Researcher: The target is UPF0235 protein EUV02_08875, from Alphaproteobacteria: MTAWSMHAGSIRLAVRVSPRGGRNAVEGLREDAAGTQHLVVRVSAAPVDGEANEAVESTVAKWLGIKPRMVEIISGETARVKLLRIDGDPVALSRKLQSLTATEVAA

The starting antibody Fv is: VH: QVQLQQSGTELMRPGASVKISCKAFGYTYRNYFMNWMKQRPGQGLDWIGYIDPKSGATTNNRKFKGKATLTVDRSSSTAYMELSSLTSEDSAVYYCARSRRRTAKFEYWGQGTLVTVSA VL: DIVLTQSPTYLAVSLGQRATISCRASESLTDFGVKFLHWYQQKPGQPPKLLIYRASNLESGIPARFSGSGSRTDFTLTINPVETDDVATYYCQQYFEEPWTFGSGTKLEIK

A model of the two together, with the target as the first chain:
Amino acid sequence: MTAWSMHAGSIRLAVRVSPRGGRNAVEGLREDAAGTQHLVVRVSAAPVDGEANEAVESTVAKWLGIKPRMVEIISGETARVKLLRIDGDPVALSRKLQSLTATEVAA
Amino acid sequence: QVQLQQSGTELMRPGASVKISCKAFGYTYRNYFMNWMKQRPGQGLDWIGYIDPKSGATTNNRKFKGKATLTVDRSSSTAYMELSSLTSEDSAVYYCARSRRRTAKFEYWGQGTLVTVSA
Amino acid sequence: DIVLTQSPTYLAVSLGQRATISCRASESLTDFGVKFLHWYQQKPGQPPKLLIYRASNLESGIPARFSGSGSRTDFTLTINPVETDDVATYYCQQYFEEPWTFGSGTKLEIK
């Protein structure tokens, strides 16, 4: 349903890395054919190398207003679909994600 | 080319402490956690914890709280694990293994260090 | 802590036949379609060797006769055909939550 799940002391966030062509940015939620949501993140580096992984982590951290070390790829290091762990209060993070993604959807 | 070389066999008495090492070769140390695992003879594996060599921060399995202390010397690319207050339950082979942070994908392992604790 | 129970504990298979090893988790290991389970092979006197990551992905350098499947709580490692080099103990490992845990192990022998 949502692109994230709540866990003790963290959330997990499903991310799809967008093809290159612009600056690093979060582009919003997108749903696949199976009904699974992903947060689309654009990075300038190739989406499957180590530089892209650091760019994904820092871009999401900046978007959430948190320290980069709080965002970590835990699956999909060599794939365009990645799963991130975001350390912090899961209720507060979920509320922030809902706010940030609801604005993009409403537009 | 990636290699993890562990220190040699340790023969110990109950109540002592031992510090074993894991020296890393052939990769950029900052992007990989060093993990430690315990395996008693004929038994499965227990994950002890990991250390982030960049910051020195550790996460330990609660099962090993107060037993295992993880450290690094970044200048030598060497991780250490100290086992305190040794008992016969600590007799095992101990492995280091790297992972890209919390992916827990252990592609490269040290050769193992046998620790034997006997009265 | 998540417990991984492997079956059988001991498995004897004829050369050229199929070996099937099961790993059952005490909690689901699947989140967003990601399966938080790896498989390892261990021969006596050696460290474990990674075979399969995220349930079904073959590690580089591992023969195609190894495969993995499953989701949620039930995962399977398949070796087909079994060769003499496959005599070893096999472990599943979860990283769905810390502490990361390993399965109880399955020892494969040739009949």

Modeller: All structures and outcomes here come from computed predictions, not measurements.

Researcher: Numbering each chain sequentially, the first candidate combines heavy p.Arg101Gln in CDR-H3 and light p.Asp31Leu in CDR-L1. Arg101 salt-bridges target Glu57 and packs against Glu72; Asp31 hydrogen-bonds to target Ser5 and His7 and salt-bridges Arg12. Is this a predicted improvement on the starting template?

Modeller: No, a step backward, with no reliable pose. Both substitutions remove a paired charge, so either could be responsible.

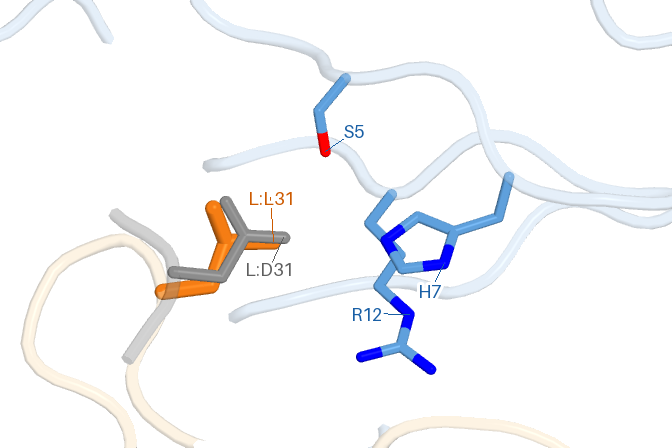
Light p.Asp31Leu beside target Ser5, His7 and Arg12, with the old side chain gray, the new one orange and target residues blue. Only one of the repeated predictions is pictured each time, with dashes for its possible hydrogen bonds; a bond that most other predictions lack is treated as absent in the text.

Researcher: Next come light p.Phe32Leu and p.Phe36Arg. In CDR-L1, Phe32 lies against target Ala3, Trp4, Ser5, Ala14 and Leu83, and Phe36 against Arg12, Ile74 and Leu83. True or false: this candidate is predicted to outperform the template.

Modeller: False, it underperforms, and its placement is uncertain. A positive charge may sit badly among those target residues, but the pair leaves the cause open.

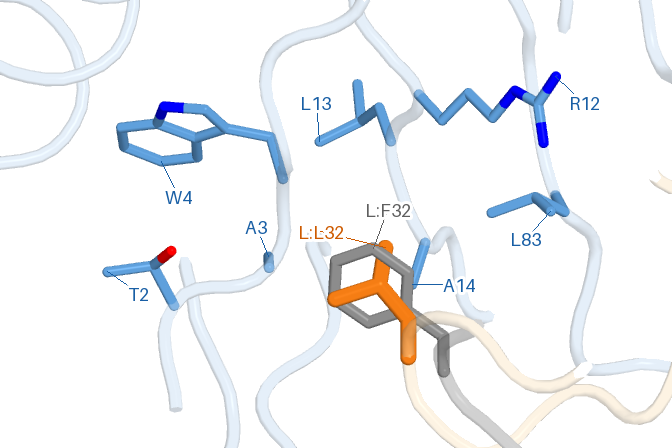
Light p.Phe32Leu near target Ala3, Trp4 and Leu83.

Researcher: Take light p.Phe96Met and p.Glu98Lys in CDR-L3. Phe96 packs against target Arg12 and bonds to it through its backbone; Glu98 salt-bridges target Arg85. Claim: predicted binding improves. Agree or disagree?

Modeller: Disagree; it worsens, with no dependable pose. Lysine could repel target Arg85, and losing the ring may also matter.

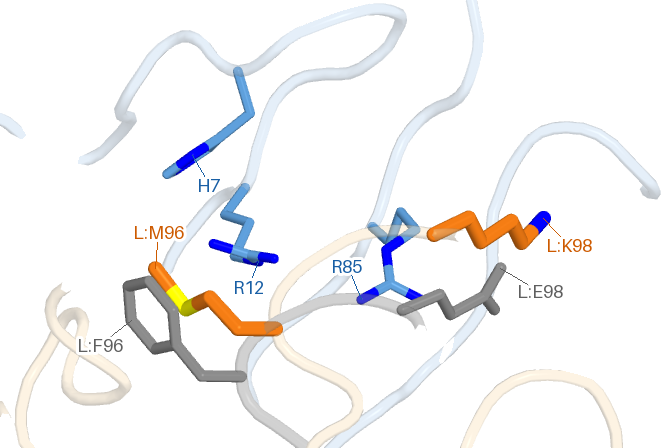
Light p.Phe96Met and p.Glu98Lys with target His7, Arg12 and Arg85.

Researcher: Heavy Arg100, in CDR-H3, only grazes target Gly50, Asn53 and Glu77, while light Phe96 rests on Arg12. Do heavy p.Arg100Gly and light p.Phe96Ile improve predicted recognition?

Modeller: No, it worsens, and the docking is unresolved. Glycine may loosen the loop, while isoleucine offers arginine no flat face.

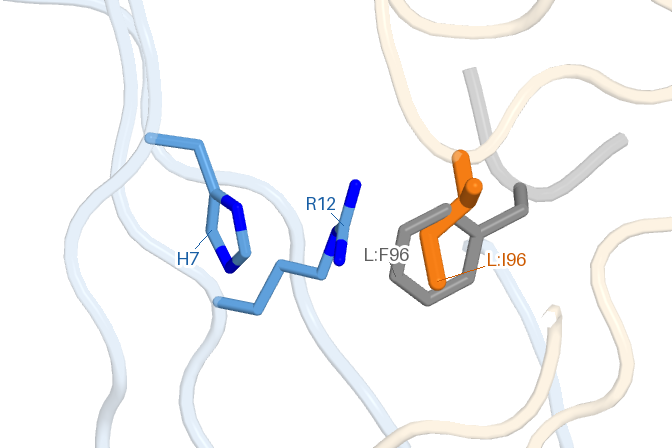
Light p.Phe96Ile near target His7 and Arg12.

Researcher: Characterise the predicted effect of heavy p.Arg101Leu with light p.Phe36Tyr. They replace the partner of target Glu57 and the ring against target Ile74 and Leu83.

Modeller: Unfavourable: binding suffers, and no clear pose emerges. Leucine cannot form a salt bridge, and tyrosine's hydroxyl may be awkward to bury.

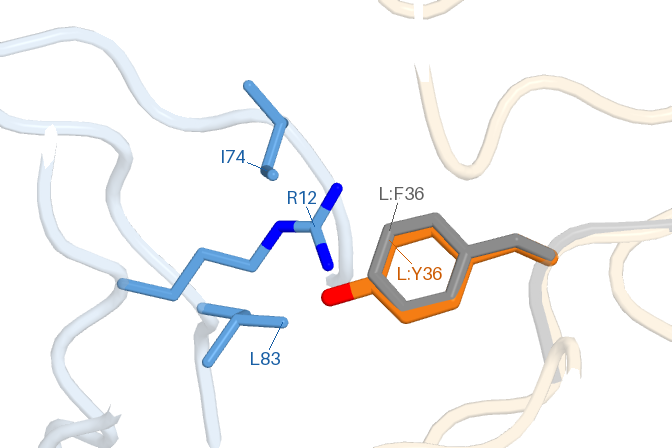
Light p.Phe36Tyr, superimposed on the template's pose, with target Arg12, Ile74 and Leu83.

Researcher: Suppose I order heavy p.Arg101Gln alone, changing the contact with target Glu57 and Glu72. Is predicted binding better or worse?

Modeller: Worse, without a trustworthy pose. This substitution suffices for a loss. Glutamine is polar but shorter and neutral, so these acidic neighbours probably favour arginine's reach and charge.

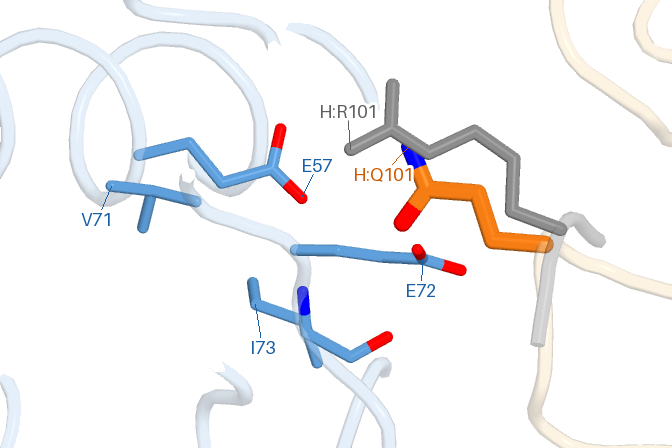
Heavy p.Arg101Gln near target Glu57, Val71, Glu72 and Ile73.

Researcher: Light Asp31 and Glu98 pair with target Arg12 and Arg85, respectively. Would light p.Asp31Tyr with p.Glu98Phe be a predicted improvement?

Modeller: No, a setback, and its position is unsettled. Aromatic rings can stack on arginine, but here they apparently fail to make up for the lost acids.

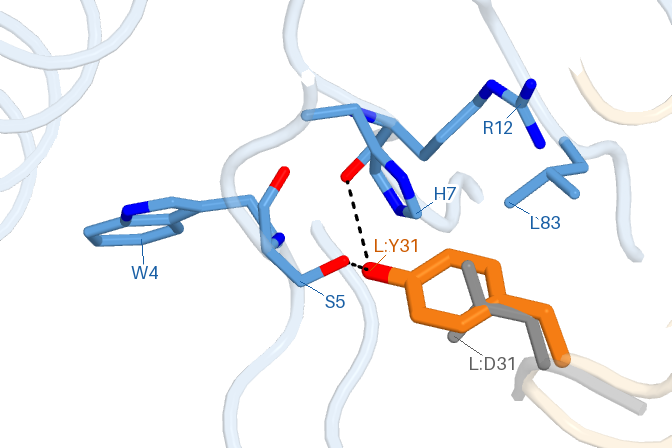
Light p.Asp31Tyr near target Ser5, His7 and Arg12.

Researcher: Heavy p.Arg101His and light p.Phe96Glu alter the contacts with target Glu57 and Arg12. True or false: this candidate beats the template in the predictions.

Modeller: False, it falls behind, with no convincing pose. Histidine is short and mostly neutral. Glutamate might pair with target Arg12, but gives up the ring's packing.

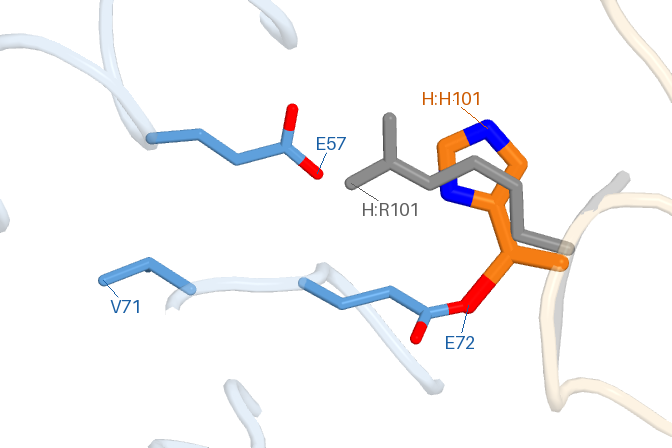
Heavy p.Arg101His beside target Glu57, Val71 and Glu72.

Researcher: Consider light p.Phe36Pro and p.Tyr95Val. Phe36 covers target Arg12, Ile74 and Leu83; Tyr95, in CDR-L3, just brushes Ile74 and Ser75. I claim better predicted binding. Agreed?

Modeller: No, it is worse, and cannot be placed reliably. Both side chains shrink, possibly leaving gaps, and proline may distort the backbone.

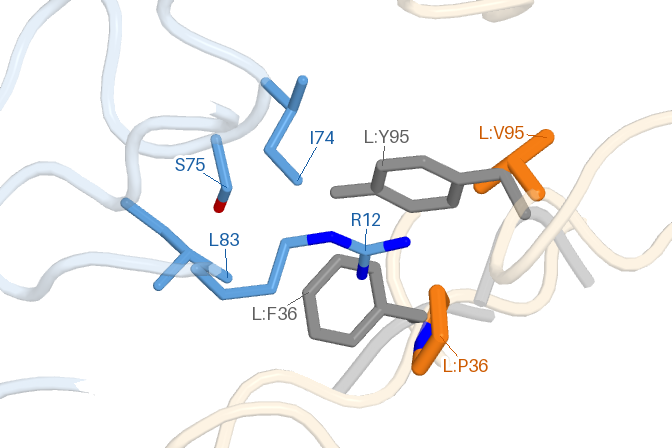
Light p.Phe36Pro and p.Tyr95Val with target Arg12, Ile74, Ser75 and Leu83.

Researcher: Do light p.Phe32Tyr and p.Phe96Met improve modelled recognition? The original rings meet the target's Trp4–Leu83 patch and Arg12, respectively.

Modeller: No, recognition declines, leaving the pose in doubt. Light Met96 appears in an earlier loss too, but never alone, so the added hydroxyl remains a suspect.

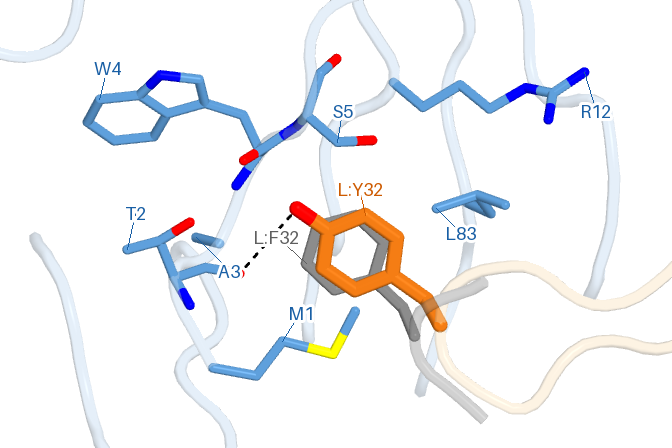
Light p.Phe32Tyr near target Ala3, Trp4, Ser5 and Leu83.

Researcher: What is the predicted effect of light p.Phe32Asp and p.Phe96Asp, at those same contacts?

Modeller: Unfavourable, with no firm pose. Small charged groups lose packing surface and are costly to strip of water, which may explain it.

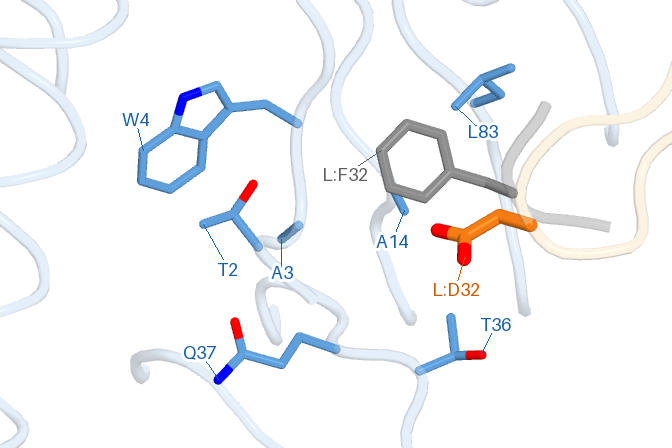
Light p.Phe32Asp, superimposed on the template's pose, near target Ala3, Trp4, Ala14 and Leu83.

Researcher: Heavy p.Arg100Tyr changes a residue skimming target Glu77, and light p.Phe36Trp the ring on target Ile74 and Leu83. If I order this, should I expect better or worse binding?

Modeller: Worse, by prediction, and its docking is ambiguous. Tryptophan may crowd the site, or the heavy loop may miss its charge.

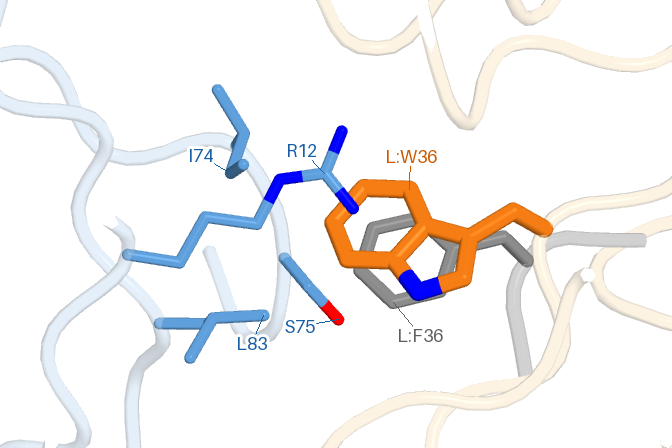
Light p.Phe36Trp with target Arg12, Ile74, Ser75 and Leu83.

Researcher: Is light p.Phe32Leu alone a predicted improvement? It replaces the ring against target Ala3, Trp4, Ser5, Ala14 and Leu83.

Modeller: Yes, and it becomes the template. Leucine keeps those contacts except Ala14 and adds target Arg12 and Leu13. Light Arg54, in CDR-L2, also gains packing on target Ser75. A nonpolar side chain seems sufficient here, which points to light p.Phe36Arg as the trouble in the earlier pair.

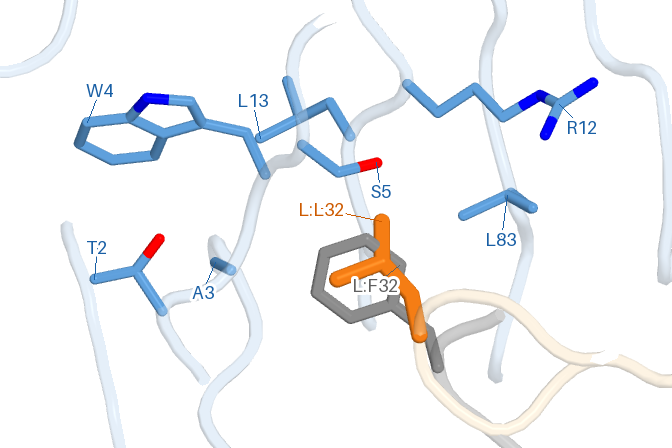
Light p.Phe32Leu among target Ala3, Trp4, Ser5, Arg12, Leu13 and Leu83.

Researcher: Light p.Leu32Ser changes that same contact with target Trp4, Leu13 and Leu83. True or false: it outperforms the new template in predicted binding.

Modeller: False, it does far worse, with no credible pose. Serine is probably too small and polar to cover this patch.

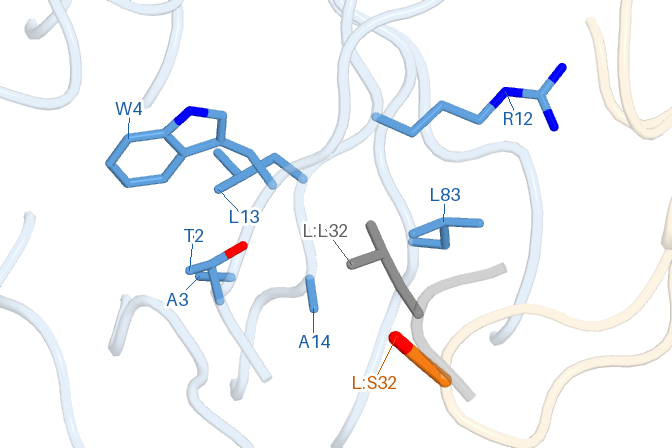
Light p.Leu32Ser near target Trp4, Leu13 and Leu83.

Researcher: Now heavy p.Thr103Arg and light p.Asp31Glu. Thr103, in CDR-H3, packs against target Ile74; Asp31 engages target Ser5, His7 and Arg12. Claim: this is a better predicted binder. Agree?

Modeller: Disagree; it is far worse, and its placement is unclear. Glutamate keeps the charge, so a bulky arginine beside target Ile74 is the likelier problem, though unproven.

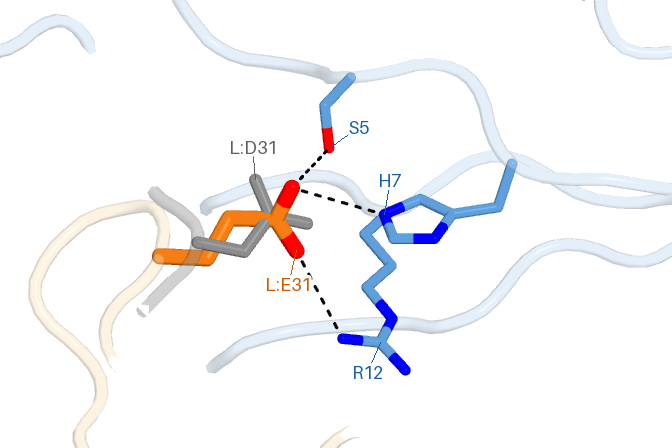
Light p.Asp31Glu beside target Ser5, His7 and Arg12.

Researcher: Do heavy p.Arg102His and light p.Leu32Phe improve predicted recognition? Arg102, in CDR-H3, forms a salt bridge and backbone hydrogen bond with target Glu72, and packs against the like-charged Arg85. Leu32 sits on the target's Trp4–Leu83 patch.

Modeller: Yes, greatly, making this the template. Heavy His102 keeps the backbone bond and packing, and hydrogen-bonds to both target Glu72 and Arg85, probably relieving repulsion. Light Phe32 trades target Leu13 for Met1 and Ala14. Heavy Arg100 and Arg101 gain bonds to the target backbone at Ile73 and Arg69, respectively. Light Phe96 gains packing on target His7, while light Tyr95 loses a bond to target Ile74's backbone.

Since light Phe32 restores the original residue, heavy His102 is the only difference from the start and accounts for the gain over it.

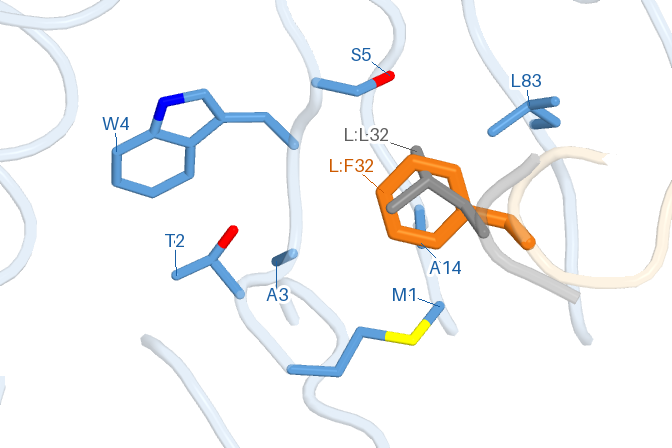
Light p.Leu32Phe among target Met1, Ala3, Trp4, Ser5, Ala14 and Leu83.

Researcher: Characterise the predicted effect of heavy p.Lys105Arg with light p.Asp31Glu. Lys105, in CDR-H3, has no persistent target contact; Asp31 still meets target Ser5, His7 and Arg12.

Modeller: Favourable: binding improves, and both carry forward. Light Glu31 keeps the same hydrogen bonds and salt bridge, and heavy Arg105 has no lasting contact either. The contacts do not explain the gain, and neither substitution is isolated.

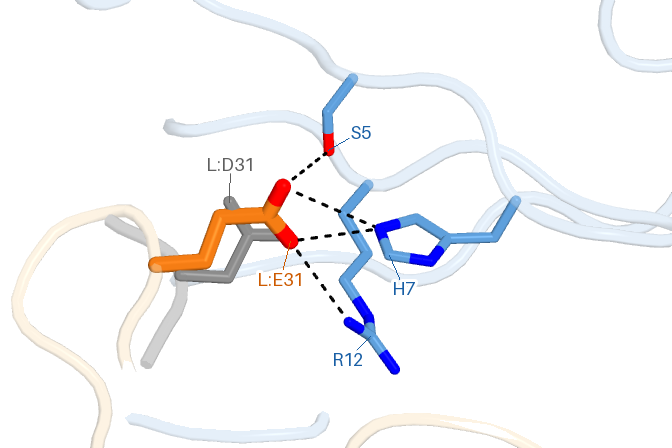
Light p.Asp31Glu with target Ser5, His7 and Arg12.

Researcher: Which design is best overall?

Modeller: That one, carrying heavy p.Arg102His, heavy p.Lys105Arg and light p.Asp31Glu. It has a confidently modelled interface and far better predicted binding than the start: VH: QVQLQQSGTELMRPGASVKISCKAFGYTYRNYFMNWMKQRPGQGLDWIGYIDPKSGATTNNRKFKGKATLTVDRSSSTAYMELSSLTSEDSAVYYCARSRRHTARFEYWGQGTLVTVSA VL: DIVLTQSPTYLAVSLGQRATISCRASESLTEFGVKFLHWYQQKPGQPPKLLIYRASNLESGIPARFSGSGSRTDFTLTINPVETDDVATYYCQQYFEEPWTFGSGTKLEIK

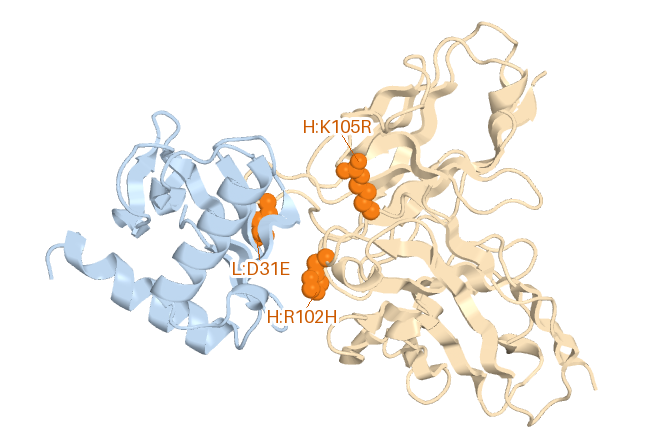
The whole final complex, with the target pale blue, the binder pale orange and side chains differing from the start as orange spheres.

Researcher: What does this target want from a binder?

Modeller: The predictions favour an acid at light 31 for target Ser5, His7 and Arg12, and a sizeable nonpolar residue at light 32, phenylalanine or leucine. Light Val34 and Phe36 cover target Leu83, while light Phe96 meets target His7 and Arg12.

On the heavy chain, they favour histidine at 102, between target Glu72 and Arg85. Arg100 and Arg101 supply complementary charge, finally pairing with target Glu77 and Glu72, and heavy Asp52 in CDR-H2 pairs with target Arg69.

Avoid serine at light 32 and glutamine at heavy 101, each a predicted loss alone, and probably arginine at light 36 or heavy 103. Other replacements of light Phe36 and Phe96 also lose, but only in pairs, so keeping those rings is a more tentative preference.